# Fitting a helical minibinder to a Veillonella DUF4911 protein

A surface that mixes aliphatic side chains, tyrosine rings and exposed polar groups poses a problem of both shape and chemistry. A binder must cover the nonpolar parts closely without crowding them, while leaving the polar groups either a partner or access to water. The site studied here, on a DUF4911 domain-containing protein from Veillonella, was of this kind, and an 87-residue minibinder met it with two helices.

Target sequence: MQEQEIVYDPEYVYFQIERTYTNYVNRILEGYEYVGVMTTVNAEGLCMVRTTESTRELVKEILQSLPISVTLLE

Starting binder sequence: SRSQKMIDLLKIFLRALYGFVKDAIENGQKLDPSLYLAKMLLAYLKRIEKQTDPNDKELLQVIKDQKKQVRELIKVIKKVKKERANQ

Folding the sequences together gives this model.
Amino acid sequence: MQEQEIVYDPEYVYFQIERTYTNYVNRILEGYEYVGVMTTVNAEGLCMVRTTESTRELVKEILQSLPISVTLLE
Amino acid sequence: SRSQKMIDLLKIFLRALYGFVKDAIENGQKLDPSLYLAKMLLAYLKRIEKQTDPNDKELLQVIKDQKKQVRELIKVIKKVKKERANQ
């Protein structure tokens, strides 16, 4: 059985959303003053955002607070 | 404070919703996603209101104001959808 081992870059939070709403999520993240730029990894709504050690948990909290479905990937 | 953090978050959510809707209208895009997001934010506001300490009057007022604004936005979205359907 192939083990799915994702080597996460600790500077990024990875998440999955419906691709139609990537612009909406980007606008929300831009509303926060720190620099994290959201990048869409593929056309199916896989996204990542650069964080720091001090902002990682805040960004996760924001993503989980959204009014749309967000799946955090670690 | 936790209440102020929620107020700030709600303001960002609403501003992002307005931006998303404005783009969709100005660029002639389908408004079904805009209508969905607006309804989801309204539902979210109702859930937060139910979970909010009744004595937290500042947060409750922000929620009340935002619900009104989102309801008006929904009316605008539906009006534009109807106008496009009649062309």

Each mutant was made from, and compared with, the best design up to that point, called the parent. All substitutions were in the binder. The structures and effects described are computed predictions, and none was tested in the laboratory.

## Along the two binding helices

With Ile12Val, predicted binding was about the same as the parent's. On helix 1, Ile12 had rested against the target's Ile28, Gly31 and Tyr32. Valine, one carbon smaller, no longer reached Gly31 but kept the others, which suggested that this contact contributed little. The starting design remained the parent.

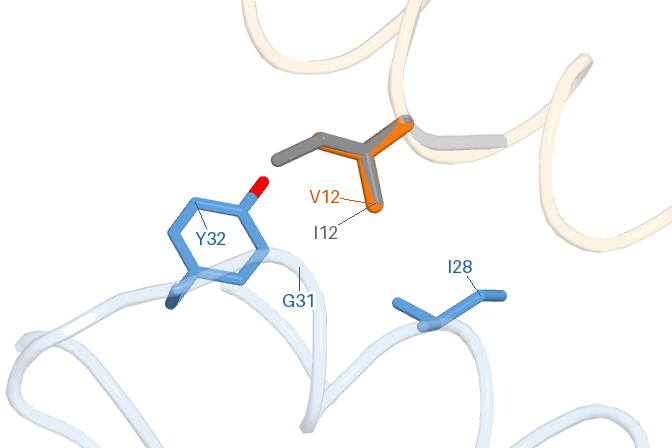
Ile12Val beside target Ile28, Gly31 and Tyr32, with the old side chain in gray, the new one in orange and target residues in blue. These views use one predicted model apiece and draw its polar contacts as dashes; the text goes by what most predictions agree on, which may be fewer bonds.

In the presence of Asp23Tyr + Leu41Ile, modelled binding appeared essentially unaffected. Asp23 on helix 1 had formed a salt bridge with target Arg27, which the tyrosine only grazed. On helix 2, Leu41 had scarcely reached target Pro67, whereas isoleucine packed against both Pro67 and Tyr24. The backbone of binder Pro33 also gained a hydrogen bond to target Tyr21. Gains and losses may have cancelled, or each may have been minor. Neither substitution was kept.

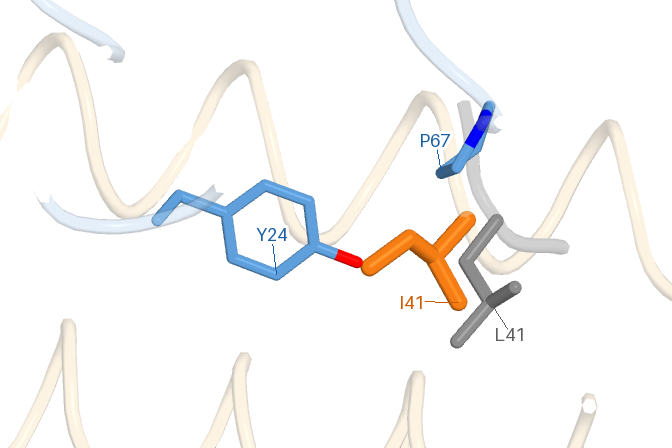
Leu41Ile with target Tyr24 and Pro67.

The binder bearing Tyr44His was predicted to engage the target far more tightly than the parent did. Tyr44, on helix 2, had only brushed the target's Ser65 and Pro67. Histidine hydrogen-bonded to the Ser65 backbone and lay against Pro67. Elsewhere, the backbone of binder Phe13 gained a hydrogen bond to target Tyr24, and binder Leu41 settled onto Pro67. Backbone groups often lack partners where a helix gives way to a loop, and the compact imidazole ring probably suited such a spot. This mutant became the parent.

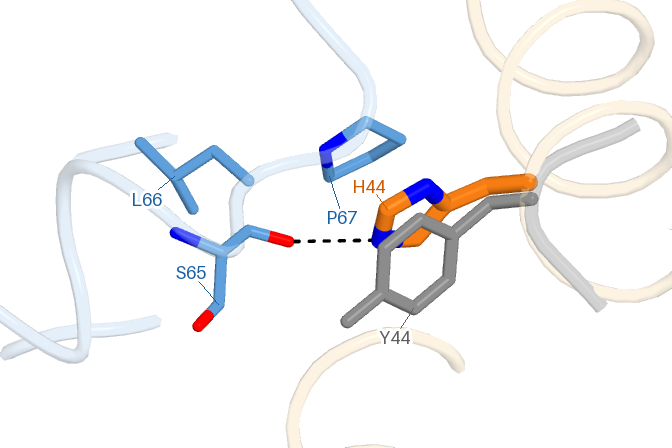
Tyr44His with target Ser65, Leu66 and Pro67.

## The Ile28–Leu66 patch and the target's neighbouring loops

On making Phe13Ile, computed binding improved relative to the parent. Phe13, on helix 1, had spanned the target's Ile28, Ser65, Leu66 and Pro67. Isoleucine gave up Ser65 but retained the nonpolar partners and the backbone hydrogen bond to target Tyr24. No new contact explained the gain, although a smaller, branched side chain may have fitted this aliphatic patch more comfortably. Ile13 was carried forward with His44.

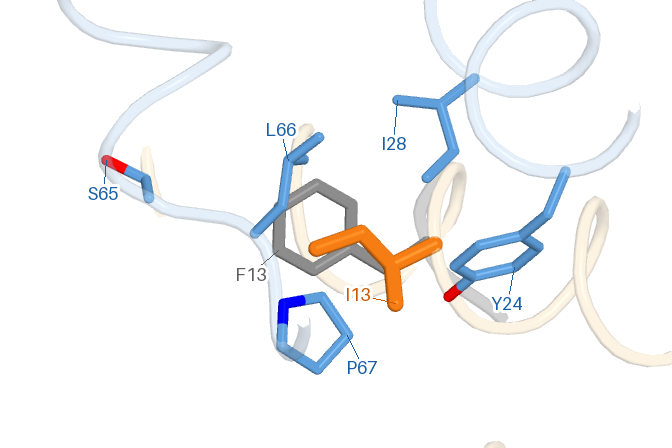
Phe13Ile with target Tyr24, Ile28, Ser65, Leu66 and Pro67.

With Ile13Trp present, binding appeared diminished in the model. Tryptophan held on to target Ile28 but lost Leu66, Pro67 and the backbone hydrogen bond to Tyr24. Other contacts shifted too: binder Phe20 and Tyr36 left target Tyr21, and binder Leu41 left Pro67. New hydrogen bonds, from binder Asp23 to target Asn23 and from Tyr36 to the Pro67 backbone, did not compensate, nor did binder Met40 meeting Pro67. The bulky indole probably displaced the helices, and it was not kept.

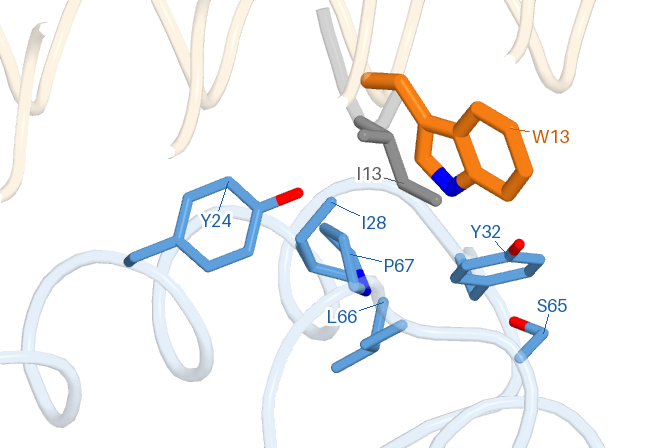
Ile13Trp with target Tyr24, Ile28, Leu66 and Pro67.

The mutant carrying Pro33Phe + Leu41Tyr was expected to bind far less tightly than the parent. Both helix 2 positions kept their target partners, Thr20 and Tyr21 for residue 33 and Pro67 for residue 41. The losses fell on helix 1, where Ile13 parted from target Leu66 and lost its backbone hydrogen bond to Tyr24, and binder Ala16 also left Tyr24. Binder Leu9, Leu17 and Phe20 picked up contacts, so the added bulk may have tilted the binder. Neither substitution could be blamed alone, and both were dropped.

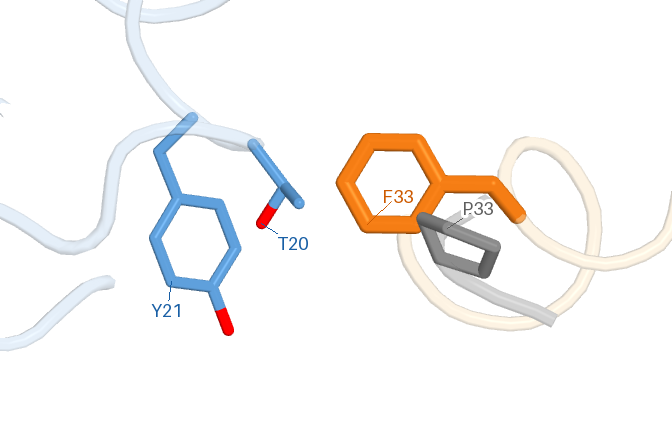
Pro33Phe with target Thr20 and Tyr21.

For Ile13Gln, predicted binding deteriorated sharply relative to the parent. Glutamine still touched target Ile28 and made a hydrogen bond to the Ser65 backbone, but packing against Leu66 and Pro67 vanished, as did the backbone bond to Tyr24. Binder His44 lost Leu66 as well. An amide is costly to remove from water, and the new bond apparently could not repay that cost in nonpolar surroundings. Isoleucine stayed.

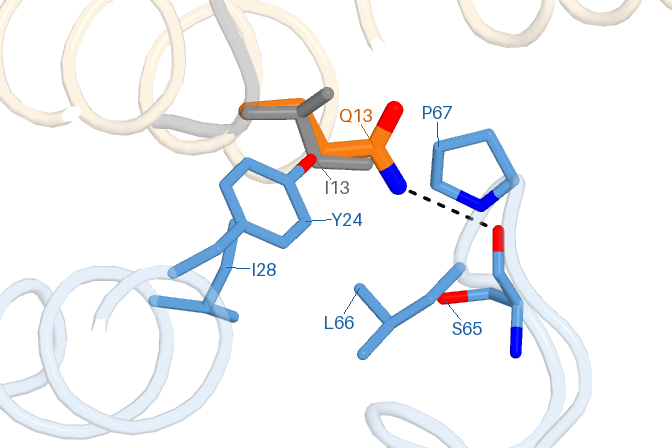
Ile13Gln with target Tyr24, Ile28, Ser65, Leu66 and Pro67.

In the presence of Leu9Phe, computed binding appeared about the same. Leu9, on helix 1, had lain against target Ser65, and phenylalanine extended to Leu66 as well. Meanwhile, binder Ile13 lost Leu66 and Pro67, so the ring seemed merely to redistribute the packing between neighbours. The parent was retained.

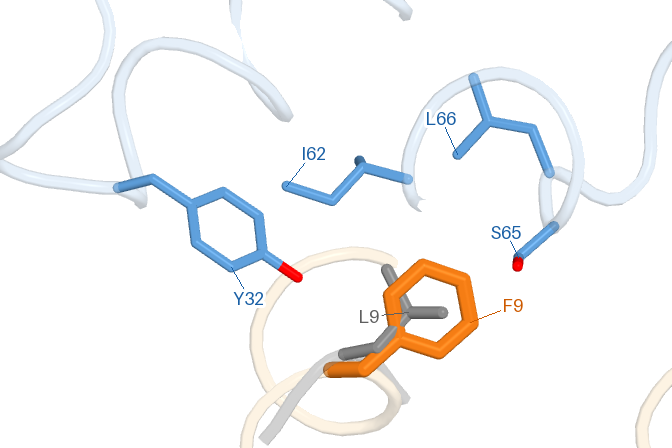
Leu9Phe with target Tyr32, Ile62, Ser65 and Leu66.

## The target's Tyr24–Ile28 helix face and Ser65 backbone

The binder bearing Ala16Leu was predicted to hold the target far less tightly than the parent did. Ala16, on helix 1, sat against the target's Tyr24, Arg27 and Ile28, and leucine touched the same residues. Binder Lys5 even gained a backbone hydrogen bond to target Tyr32, and binder His44 added packing against Ser65. The contacts therefore did not explain the loss. One plausible reading was that alanine let the helices approach closely, whereas leucine strained the fit. It was not carried forward.

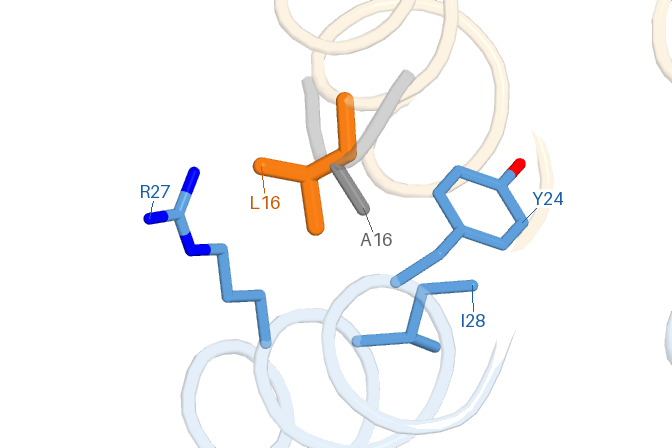
Ala16Leu with target Tyr24, Arg27 and Ile28.

With His44Arg, modelled binding fell far below the parent's. Arginine hydrogen-bonded to the backbones of target Ser65 and Leu66, but lacked histidine's packing against Leu66 and Pro67. Binder Ile13 also lost target Ile28 and binder Leu41 lost Pro67, although binder Leu37 reached target Ile68. Taken with the original tyrosine, this suggested that the position needed a compact group able to pack and hydrogen-bond at once. Histidine remained.

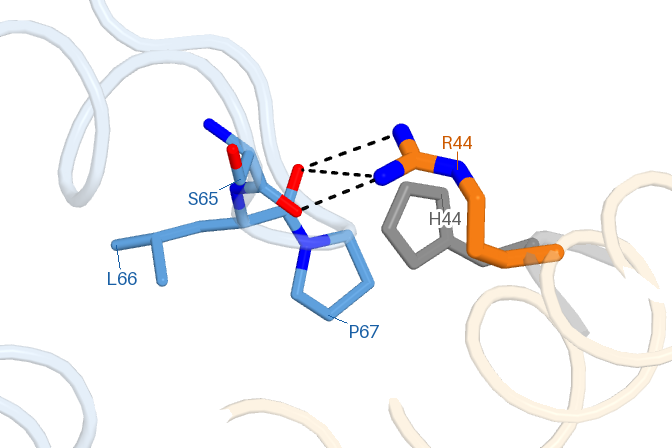
His44Arg with target Ser65, Leu66 and Pro67.

With Ile12Gln + Ala16Met in place, predicted binding appeared greatly diminished. Gln12 kept target Ile28 and bonded to the Arg27 backbone, but gave up Gly31 and Tyr32. Met16 touched the same residues as alanine had. Crowding at position 16 would agree with the leucine result, though lost nonpolar contact at position 12 could also have contributed. The pair was discarded.

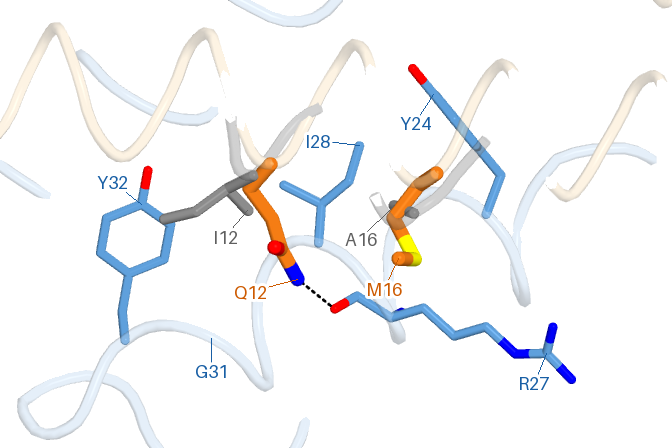
Ile12Gln + Ala16Met with target Tyr24, Arg27, Ile28, Gly31 and Tyr32.

The Ala16Trp mutant was computed to engage the target much less tightly than the parent. Its placement on the target could not be predicted reliably, so what replaced alanine's contacts with Tyr24, Arg27 and Ile28 was unknown. The outcome was at least consistent with a space too tight for large side chains, and Ala16 was kept.

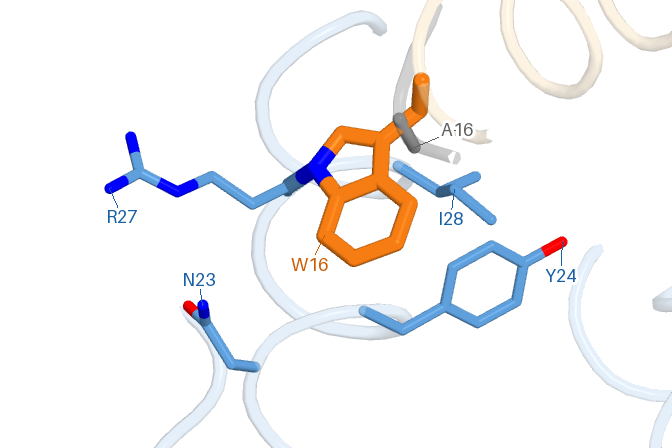
Ala16Trp with target Asn23, Tyr24, Arg27 and Ile28.

## Around the target's tyrosines and Pro67

For Asp8Lys + Leu41Ser, predicted binding improved over the parent's. Asp8, on helix 1, had made no lasting target contact, whereas lysine lay against Tyr32, an aromatic partner suited to its long hydrocarbon stem and positive charge. On helix 2, serine gave up leucine's packing against target Pro67 and only skimmed that residue and Tyr24. Binder Met40 now met Pro67, while Ile13 lost its backbone bond to target Tyr24 and His44 lost target Leu66. The gain could have come from the lysine contact, reduced bulk at position 41, or both. This mutant became the parent.

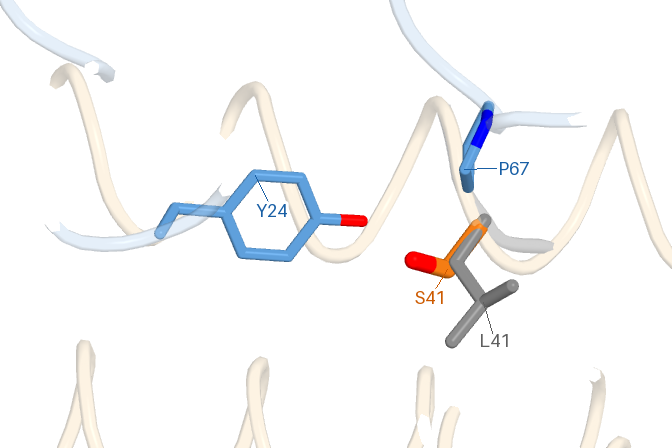
Leu41Ser with target Tyr24 and Pro67.

In the presence of Ile13Val, modelled binding appeared largely unaffected. Valine kept target Ile28 and Pro67 but fell short of Leu66, which binder His44 regained. Binder Leu9 also met target Ser65, and the binder's Pro33 backbone bonded to target Tyr21. Either branched aliphatic residue seemed to suit the patch, and the parent kept Ile13.

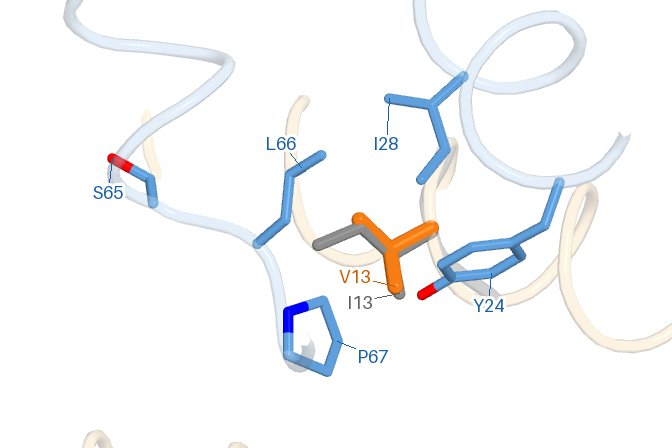
Ile13Val with target Tyr24, Ile28, Ser65, Leu66 and Pro67.

The binder bearing Leu17Glu + Phe20Asn was expected to engage less tightly than the parent. On helix 1, residue 17 hardly reached target Tyr24 in either form. Phe20 had packed against target Tyr21 and Tyr24; asparagine kept Tyr24 and hydrogen-bonded to Asn23, but lost Tyr21. Binder Pro33 and Tyr36 also left Tyr21, and Ala16 left Tyr24, while Met40 gained target Ile68. Uncovering the tyrosines was a likely cause, although a penalty from the new charge could not be excluded. Neither change was retained.

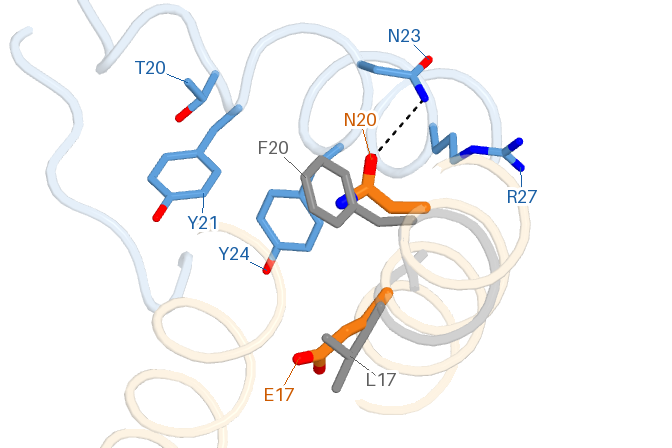
Leu17Glu + Phe20Asn with target Thr20, Tyr21, Asn23, Tyr24 and Arg27.

With Tyr36Ile, computed binding persisted at about the parent's level. Tyr36, on helix 2, had leaned on target Tyr21, which isoleucine only just reached. Binder Pro33 lost target Thr20 but gained a backbone hydrogen bond to Tyr21, and binder Met40 moved from target Pro67 to Ile68. These adjustments may have offset the missing ring. The parent stayed unchanged.

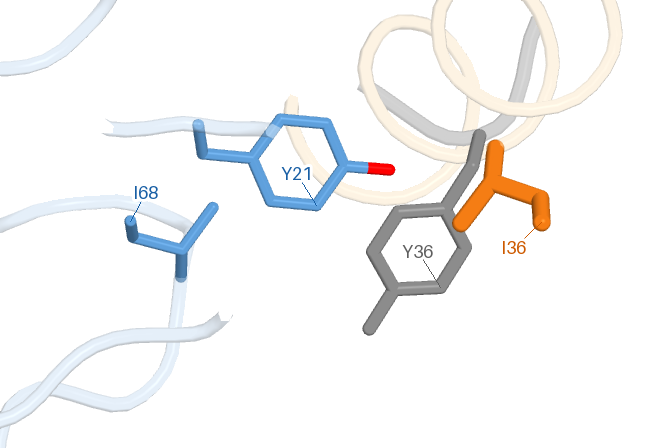
Tyr36Ile with target Tyr21 and Ile68.

## The interface as a whole

The best design combined Asp8Lys + Phe13Ile + Leu41Ser + Tyr44His. It was predicted to bind far better than the starting design, and its interface was modelled with confidence.

Final binder sequence: SRSQKMIKLLKIILRALYGFVKDAIENGQKLDPSLYLAKMSLAHLKRIEKQTDPNDKELLQVIKDQKKQVRELIKVIKKVKKERANQ

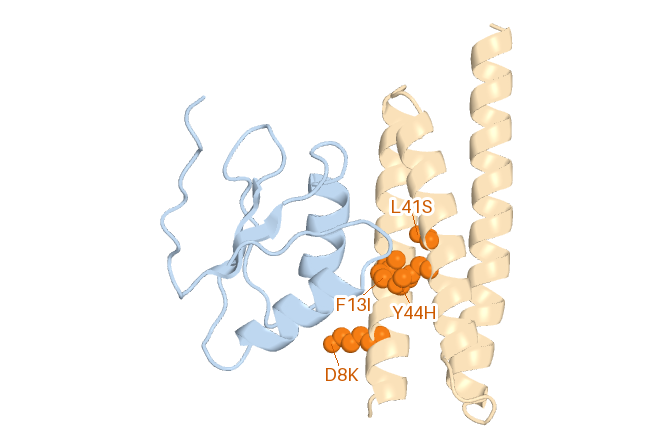
The final complex, with the target in pale blue, the binder in pale orange and side chains that differ from the start as orange spheres.

The predictions favored a closely fitted, largely nonpolar face on binder helix 1. Isoleucine or valine served at position 12, against target Ile28 and Tyr32, and at position 13, between target Ile28 and Pro67. Position 16 did best with alanine against the target helix. Binder Phe20 covered target Tyr21 and Tyr24, and binder Asp23 paired with target Arg27, although neither was varied alone.

On helix 2, the predictions favored histidine at position 44, where it both bonded to the target's Ser65 backbone and packed against Pro67. Binder Pro33, Leu37 and the replaceable Tyr36 surrounded target Tyr21, while binder Met40 covered Pro67. Serine at position 41 and lysine at position 8 were favored as a pair.

The models disfavored larger residues at position 16, aromatic rings or glutamine at 13, and tyrosine or arginine at 44. They also disfavored the aromatic pair at 33 and 41 and the polar pair at 17 and 20. Above all, they favored preserving snug nonpolar packing, since new hydrogen bonds made at its expense repeatedly accompanied weaker predicted binding.